# Antibody Fv variants against a Hymenobacter DUF4296 protein

The target is a DUF4296 domain-containing protein from Hymenobacter. Its site is mostly helical and mixes hydrophobic side chains with acidic and basic ones.

Target sequence: MKNRFVLLLFLLSGIVGACQKPEDVVPPRQLVPQNKMVSLLADIHILESRVDAAALPTDSARALFRQQQQQLFKRYDVTDSSFRQSYRYYAVHGKDLDDIYKTVVDTLSKREIRLGGHPE

Starting Fv: VH: QVQLQQSGPRLVRPSQTLSLTCAISGDSISSRNSLSSWIRQSPSRGLEWLGRTNLYYSRRDDYAVSVKSRITVNPDTSRNQFTLQLNSVTPEDTALYYCARERRYFLFFPSFVDYWGQGTLVTVSS VL: QSALTQPASVSGSPGQSITISCTGTSSDVGDDDYVSWYQQHPDKAPKVLLYEVNLRASGVSSRFSGSKSGNTASLTISGLQAEDQADYHCSSYARGGTIVFGGGTKLTVL

In silico complex, binder last:
Amino acid sequence: MKNRFVLLLFLLSGIVGACQKPEDVVPPRQLVPQNKMVSLLADIHILESRVDAAALPTDSARALFRQQQQQLFKRYDVTDSSFRQSYRYYAVHGKDLDDIYKTVVDTLSKREIRLGGHPE
Amino acid sequence: QVQLQQSGPRLVRPSQTLSLTCAISGDSISSRNSLSSWIRQSPSRGLEWLGRTNLYYSRRDDYAVSVKSRITVNPDTSRNQFTLQLNSVTPEDTALYYCARERRYFLFFPSFVDYWGQGTLVTVSS
Amino acid sequence: QSALTQPASVSGSPGQSITISCTGTSSDVGDDDYVSWYQQHPDKAPKVLLYEVNLRASGVSSRFSGSKSGNTASLTISGLQAEDQADYHCSSYARGGTIVFGGGTKLTVL
Repeated sequence: MKNRFVLLLFLLSGIVGACQKPEDVVPPRQLVPQNKMVSLLADIHILESRVDAAALPTDSARALFRQQQQQLFKRYDVTDSSFRQSYRYYAVHGKDLDDIYKTVVDTLSKREIRLGGHPE
Repeated sequence: QVQLQQSGPRLVRPSQTLSLTCAISGDSISSRNSLSSWIRQSPSRGLEWLGRTNLYYSRRDDYAVSVKSRITVNPDTSRNQFTLQLNSVTPEDTALYYCARERRYFLFFPSFVDYWGQGTLVTVSS
Repeated sequence: QSALTQPASVSGSPGQSITISCTGTSSDVGDDDYVSWYQQHPDKAPKVLLYEVNLRASGVSSRFSGSKSGNTASLTISGLQAEDQADYHCSSYARGGTIVFGGGTKLTVL
């Protein structure tokens, strides 16, 4: 289960990187630093797991996720735009995103959160 | 090298069911970041998104309001294919039908269409 | 209501820059950055140019750029070339999880 979620995360990273070359992506004005990105991504993936486990209808699940994600962004002092632009920036600079996700996976493992699976 | 290859009939009589199939190569329809969808195009309506299947999220499919009562998008993960079924067709359903792959960064993030099939012109006529 | 408005046609000469607009509402364009642009040559399937307002898809020339202000997204093509003659469609990810398209813009290169 942990390996499946890690594989799914890396598939997302690979897709974003294949869409645009590094020289075409300008660093965002408010680049989210790598260490903050690690913590934020870990919390986003925990939120994904909680919302998915609730088995809500699609509109309700997306609304709940969006509501809770906005509170995460507020807590981390980031905007939706700055997060998406920073994620894209790190994805195009491939090694940076890989380094970030190594730490995210370690963080989630220490919290015993099973990404993409059901509880124990 | 993601490719979407469509198949199905090009002529359907009114009141019958339109059924089209899309085969995907170069990606799995079960990937959590991929969604399988259908879009049609006509001179009078332009591009019209019809619906998608969402395998990762408890099979919560989304459909456009205009066709929601008549449409089903069915995955076949064993053959890496998905189908469109549109019931009770009328001449107004005459259009060029595309299958498509949508991508998203995270499970609940908005998606965009990144690959289109070749298109199948379907005529609904008696 | 959720329909996106594009001009029916635009034209330009080789080497010029042109801009195609896509206007919606706050709920489909204004509040979020999930506007995409597609190029469609005659008798071909659409091809994604831009997603998330300004991100270029793989293999798309840097002559194509995107922006958004208020409820209007814009596609700009600089250094216009003959092969840019095509239909251009915008889309947004509307609330409720649906995708809506603009009516399309025919670009003529004179």

Nothing here is measured in a lab: structures are predicted, and each effect is judged from the computed interface. Numbering is sequential along each chain. Binder residues are marked heavy or light, and unmarked residues are the target's. Each variant is built on the running best, initially the starting Fv.

## The heavy loops and light CDR1

The first variant combines heavy N to L at position 33 with heavy Y to I at position 57. The asparagine has no steady partner, while the tyrosine rests against D52 and A61. With both substitutions included, the binder is predicted to track the running best closely, and neither is kept. The leucine finds no partner and the isoleucine only grazes D52, so the tyrosine's packing seems dispensable here.

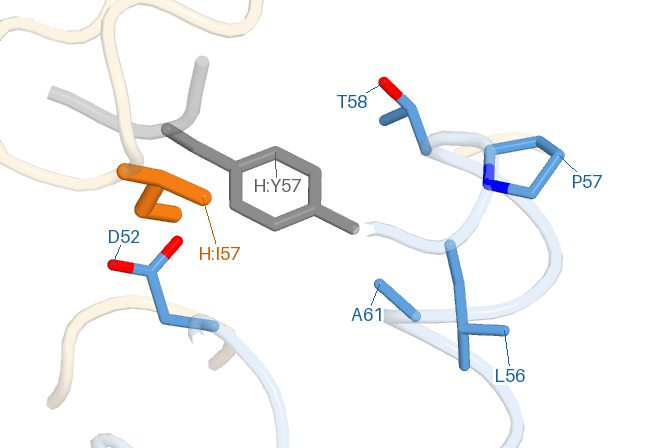
Heavy Y to I at position 57 near D52 and A61, with the old side chain gray, the new one orange and target residues blue. Each close-up shows one of several predicted models, with close polar atoms joined by dashes; the discussion ignores those that don't recur across predictions.

Next, heavy Y to E at position 57 accompanies heavy F to I at position 108, whose CDR3 ring lies against E48, V51, D52, A61 and F65. Predicted binding after these substitutions: reduced. No reliable pose emerges, so contacts cannot assign the blame.

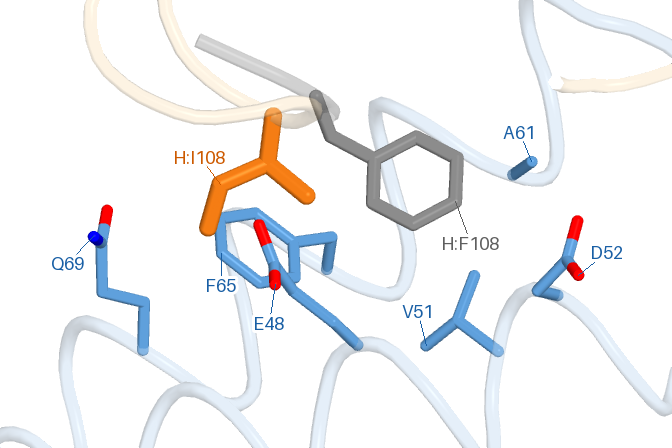
Heavy F to I at position 108, laid onto the earlier pose beside V51, A61 and F65.

Light D to R at position 31 replaces a residue with no steady contact. Modelled engagement intensifies greatly, and this variant becomes the running best. The pose shifts, leaving the arginine near the like-charged R66, which does not explain the gain.

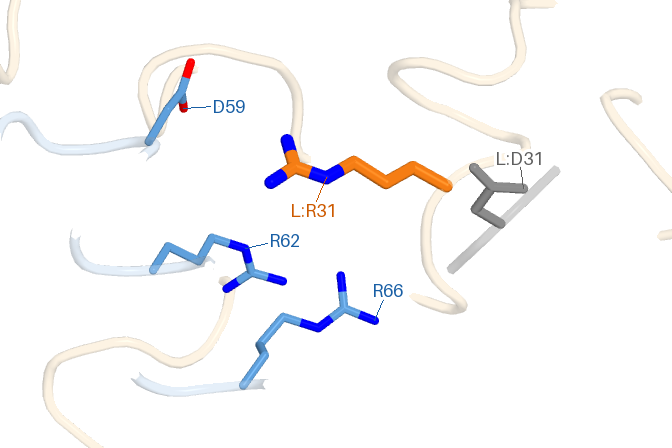
Light D to R at position 31 near D59, R62 and R66, with the old binder laid onto the new pose.

## Heavy CDR3 and the neighboring light chain

Heavy F to Y at position 108, in the patch around F65, comes with light Y to F at position 51, a framework residue that brushes R88. As long as both are included, expected binding stays close to the running best, which stands. In a shifted pose, heavy Y108 retains most of the packing and hydrogen-bonds to D52, while light F51 meets C19 and Q20. The patch apparently accepts either ring.

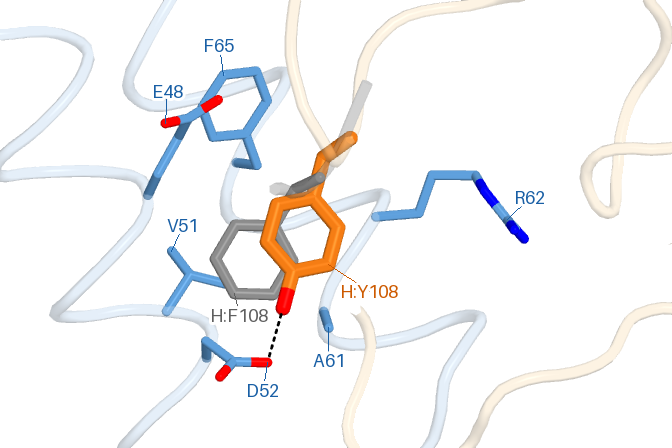
Heavy F to Y at position 108, with V51, D52, A61 and F65.

Light S to P at position 58 is paired with light G to R at position 96. Only the glycine has a steady contact, a backbone hydrogen bond to D59. Computed binding after the pair: reduced. The arginine keeps that bond, but the pose moves, parting heavy Y105 from R88 and heavy F106 from Y87. Either substitution could be responsible.

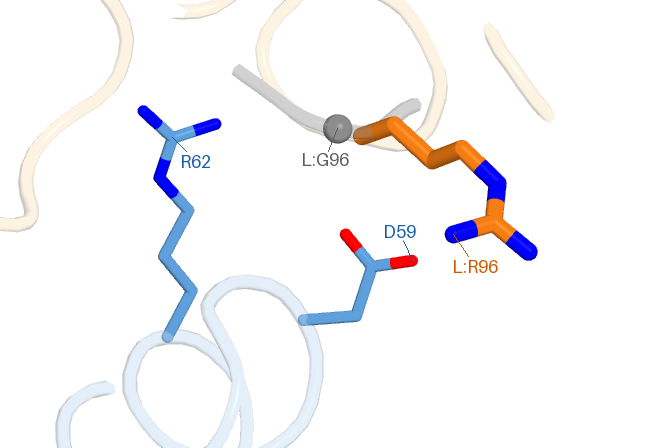
Light G to R at position 96, with D59 and R62.

Heavy F to E at position 108 and heavy F to L at position 109 replace two rings touching F65, the second also reaching Q69 and F83. Predicted engagement wanes sharply. There is no dependable pose, though a carboxylate near E48 and D52 would plausibly be repelled.

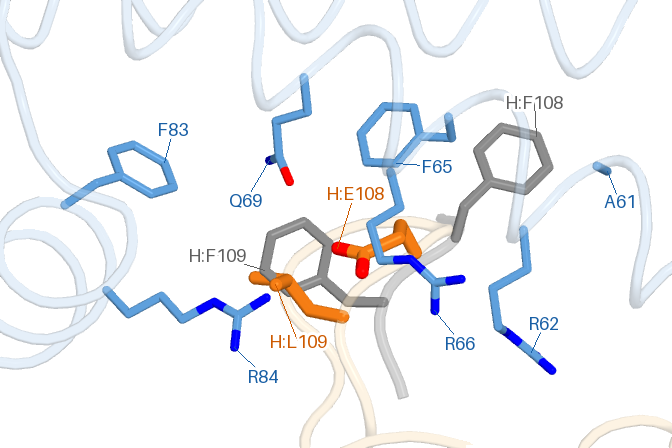
Heavy F to E at position 108 and F to L at position 109, with F65, Q69 and F83.

Heavy R to F at position 103 joins heavy L to Q at position 107. The arginine has no steady contact, and the leucine holds E48 through packing and a backbone hydrogen bond. With this pair, the binder is predicted to outbind the running best, and it takes that place. The glutamine keeps both contacts, and heavy F103 skims Y87. The gain may come from the shifted pose, where heavy Y57 bonds to E48 and heavy Y105 meets F83, although heavy R32 loses its salt bridge to E48.

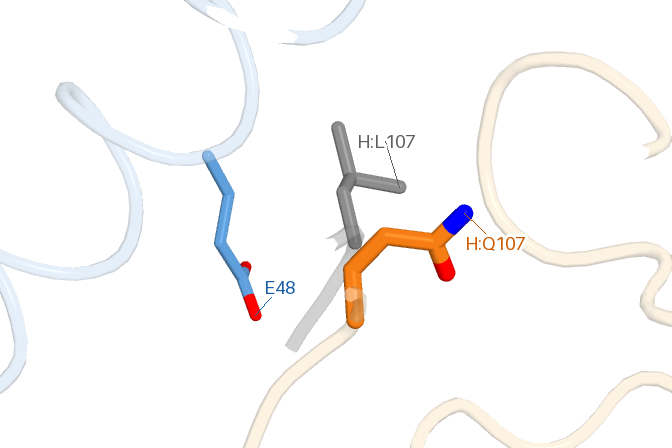
Heavy L to Q at position 107, beside E48.

## Across the heavy chain face

Heavy S to L at position 31 and heavy N to M at position 33 alter CDR1, where the serine has no steady partner and the asparagine grazes Y87. Predicted binding afterward: essentially unchanged, and neither is kept. The methionine settles against Y87 while heavy Y105 leaves F83, possibly an even trade.

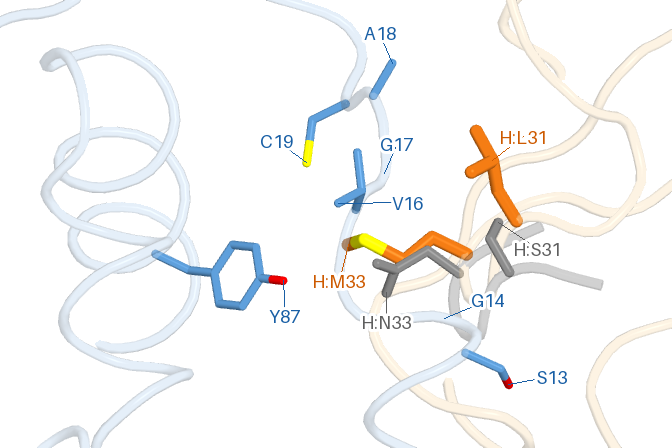
Heavy S to L at position 31 and N to M at position 33, with V16, C19 and Y87.

Heavy R to N at position 60 replaces the salt-bridge partner of D52, alongside heavy D to L at position 114, which has no steady contact. Modelled engagement persists about unchanged, and the running best stands. The pose shifts, the bridge disappears and heavy L114 meets C19, suggesting that the bridge is replaceable.

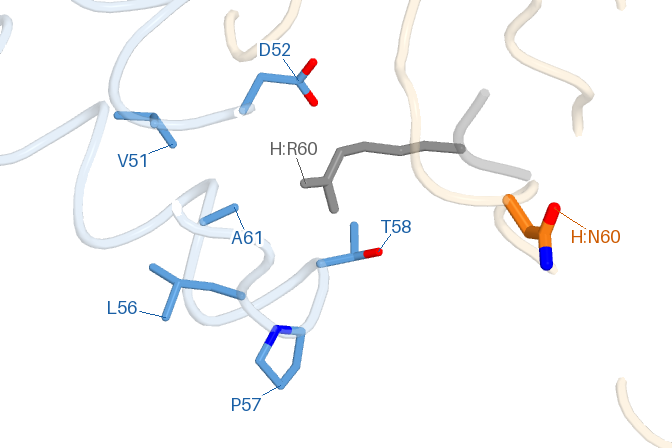
Heavy R to N at position 60, near D52 and T58.

Heavy F to T at position 108 comes with heavy D to M at position 114. Only the phenylalanine has steady partners: V51, D52, A61, R62 and F65. With both included, the binder is expected to fall far short of the running best. The pose moves, the threonine reaches only F65, and the methionine finds nothing. A small side chain probably leaves this patch underfilled.

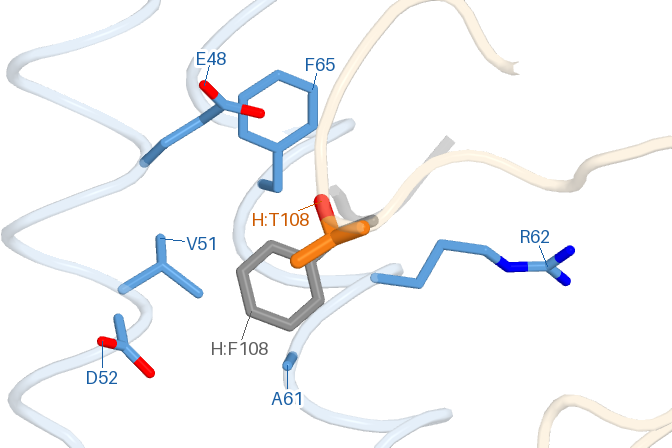
Heavy F to T at position 108, with V51, D52, A61 and F65.

## The CDR1 loops

Heavy R to T at position 32 is combined with light D to S at position 33. The arginine lies against Y101 and hydrogen-bonds to it, while the aspartate brushes R84. Computed binding after both: greatly reduced. Neither new residue holds a contact, and heavy Y57 loses E48 as the pose shifts. The two effects cannot be separated.

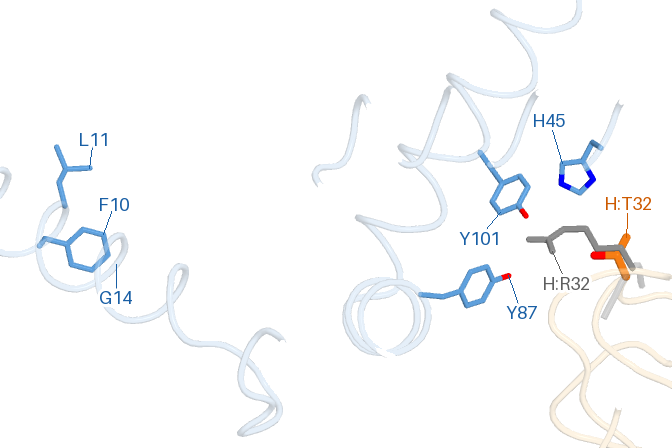
Heavy R to T at position 32, with H45, Y87 and Y101.

Heavy R to L at position 32 replaces that partner of Y101 on its own. Predicted engagement wanes. The leucine only skims H45, Y87 and Y101, in an altered pose.

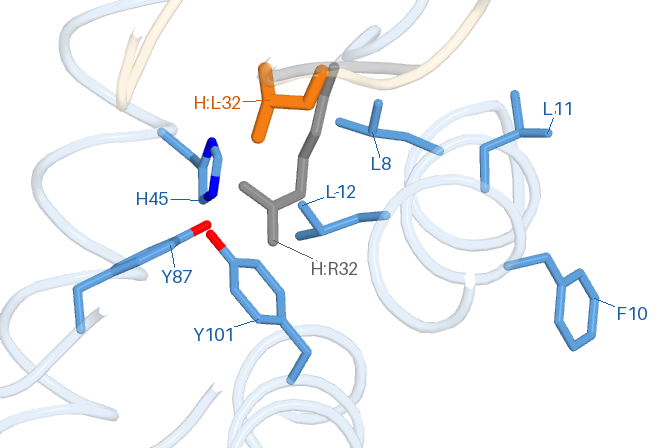
Heavy R to L at position 32, with H45, Y87 and Y101.

Heavy R to S at position 32 removes the same arginine. With serine included, the binder is predicted to track the running best closely, and the arginine is retained. Serine makes no steady contact, yet the pose holds. The leucine's cost may therefore reflect the altered pose more than the missing Y101 bond.

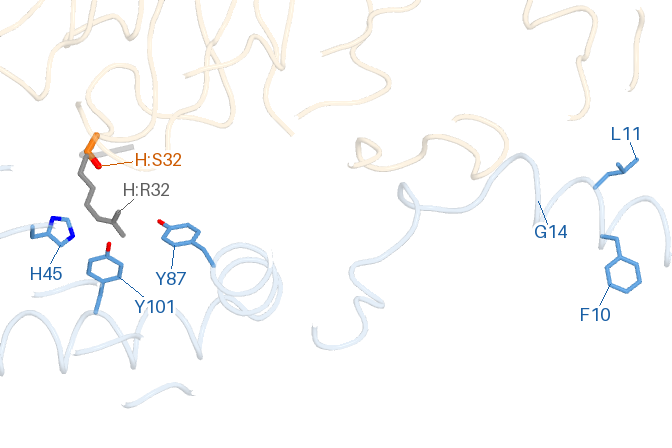
Heavy R to S at position 32, with H45, Y87 and Y101.

## The CDR3 loops

Heavy F to E at position 109 replaces a ring resting on F65 and Q69. Modelled binding after this substitution: improved, making it the running best. In a shifted pose, the glutamate still touches F65, hydrogen-bonds to Q69 and forms a salt bridge with R84. Its carboxylate likely suits this polar edge better than a ring.

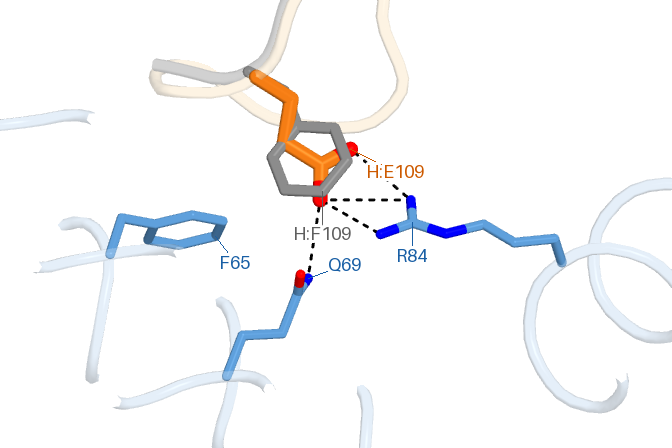
Heavy F to E at position 109 with F65, Q69 and R84, the old binder laid onto the new pose.

Light R to K at position 95 changes a residue that grazes D59. Predicted engagement persists much as before, and the lysine is not kept. It offers the same charge and the same faint contact, which probably accounts for the tie.

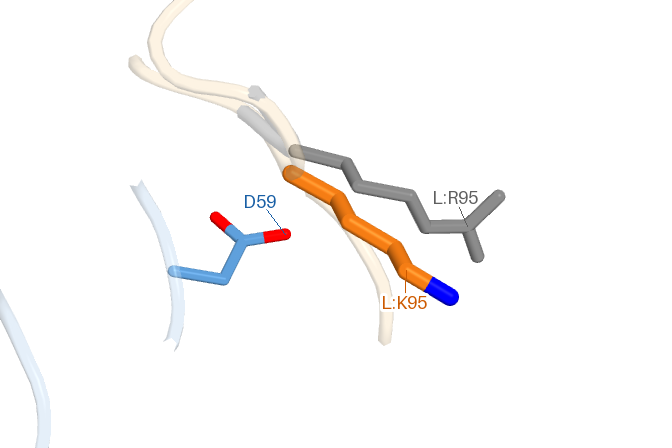
Light R to K at position 95, beside D59.

Heavy E to L at position 109 removes the carboxylate bonded to Q69 and R84. As long as leucine is there, the binder is expected to underperform the running best by a wide margin. The pose shifts and the leucine touches only F65, supporting the idea that the polar bonds matter.

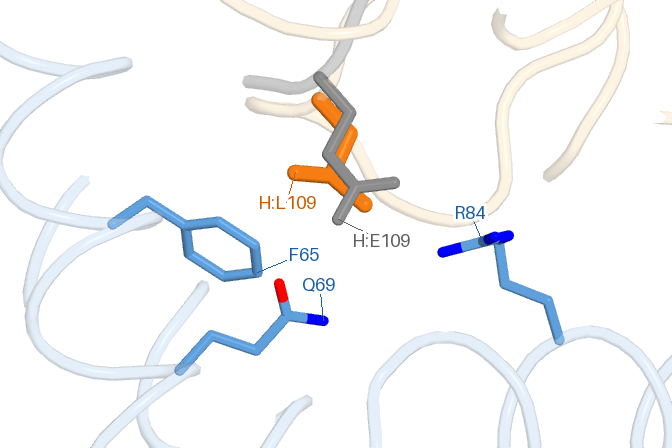
Heavy E to L at position 109, with F65, Q69 and R84.

Heavy F to I at position 103 accompanies light G to Y at position 97. The phenylalanine now has no steady partner, and the glycine brushes T58 and D59. Computed binding after the pair: reduced. The isoleucine meets I15 and the tyrosine engages T58 and R62, while heavy R32 loses its packing against Y101 in a shifted pose. These contacts do not clearly explain the decline.

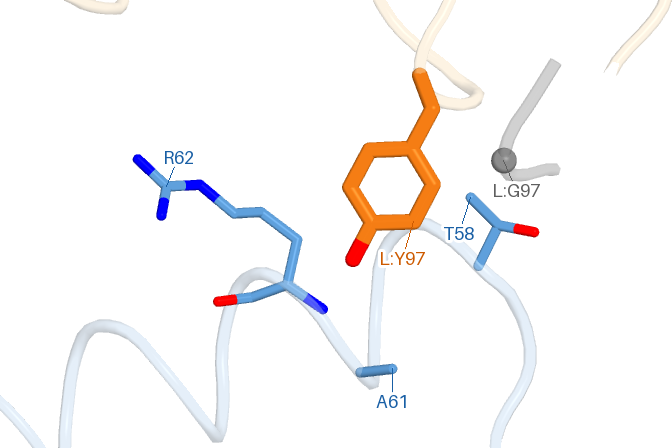
Light G to Y at position 97, with T58, A61 and R62.

## The whole interface

The overall best carries light D to R at position 31, heavy R to F at position 103, heavy L to Q at position 107 and heavy F to E at position 109. It is predicted to bind far better than the start, with a confidently modelled interface.

Final Fv: VH: QVQLQQSGPRLVRPSQTLSLTCAISGDSISSRNSLSSWIRQSPSRGLEWLGRTNLYYSRRDDYAVSVKSRITVNPDTSRNQFTLQLNSVTPEDTALYYCAREFRYFQFEPSFVDYWGQGTLVTVSS VL: QSALTQPASVSGSPGQSITISCTGTSSDVGRDDYVSWYQQHPDKAPKVLLYEVNLRASGVSSRFSGSKSGNTASLTISGLQAEDQADYHCSSYARGGTIVFGGGTKLTVL

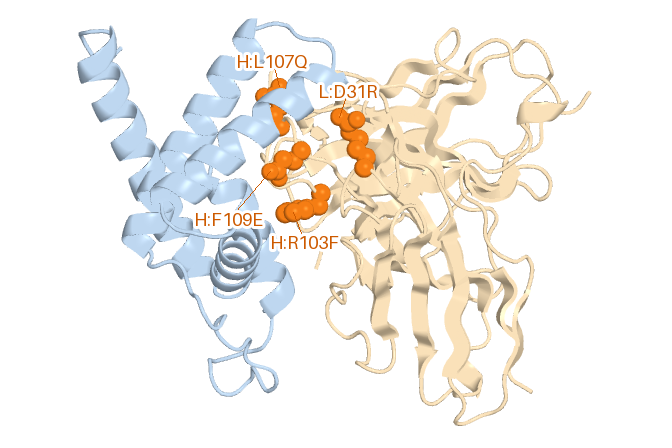
The final complex, with the target pale blue, the binder pale orange and side chains that differ from the start as orange spheres.

The predictions favor an interface carried by heavy CDR3, with an aromatic center and a polar edge. Heavy F106 lies against L41, I44, H45 and F83, and heavy Y105 against R84 and Y87, though neither is varied. Heavy position 108 suits phenylalanine or tyrosine, heavy position 107 bonds to E48 through its backbone, and heavy position 109 favors glutamate facing Q69 and R84. Around them, light D32 and light E52 pair with R62 and R88, and light position 31 prefers arginine to aspartate for unclear reasons.

The predictions disfavor leucine at heavy positions 32 and 109. They also argue against nonaromatic residues at heavy position 108 and, more tentatively, bulky replacements for light G96 and light G97, although that evidence comes only from paired substitutions.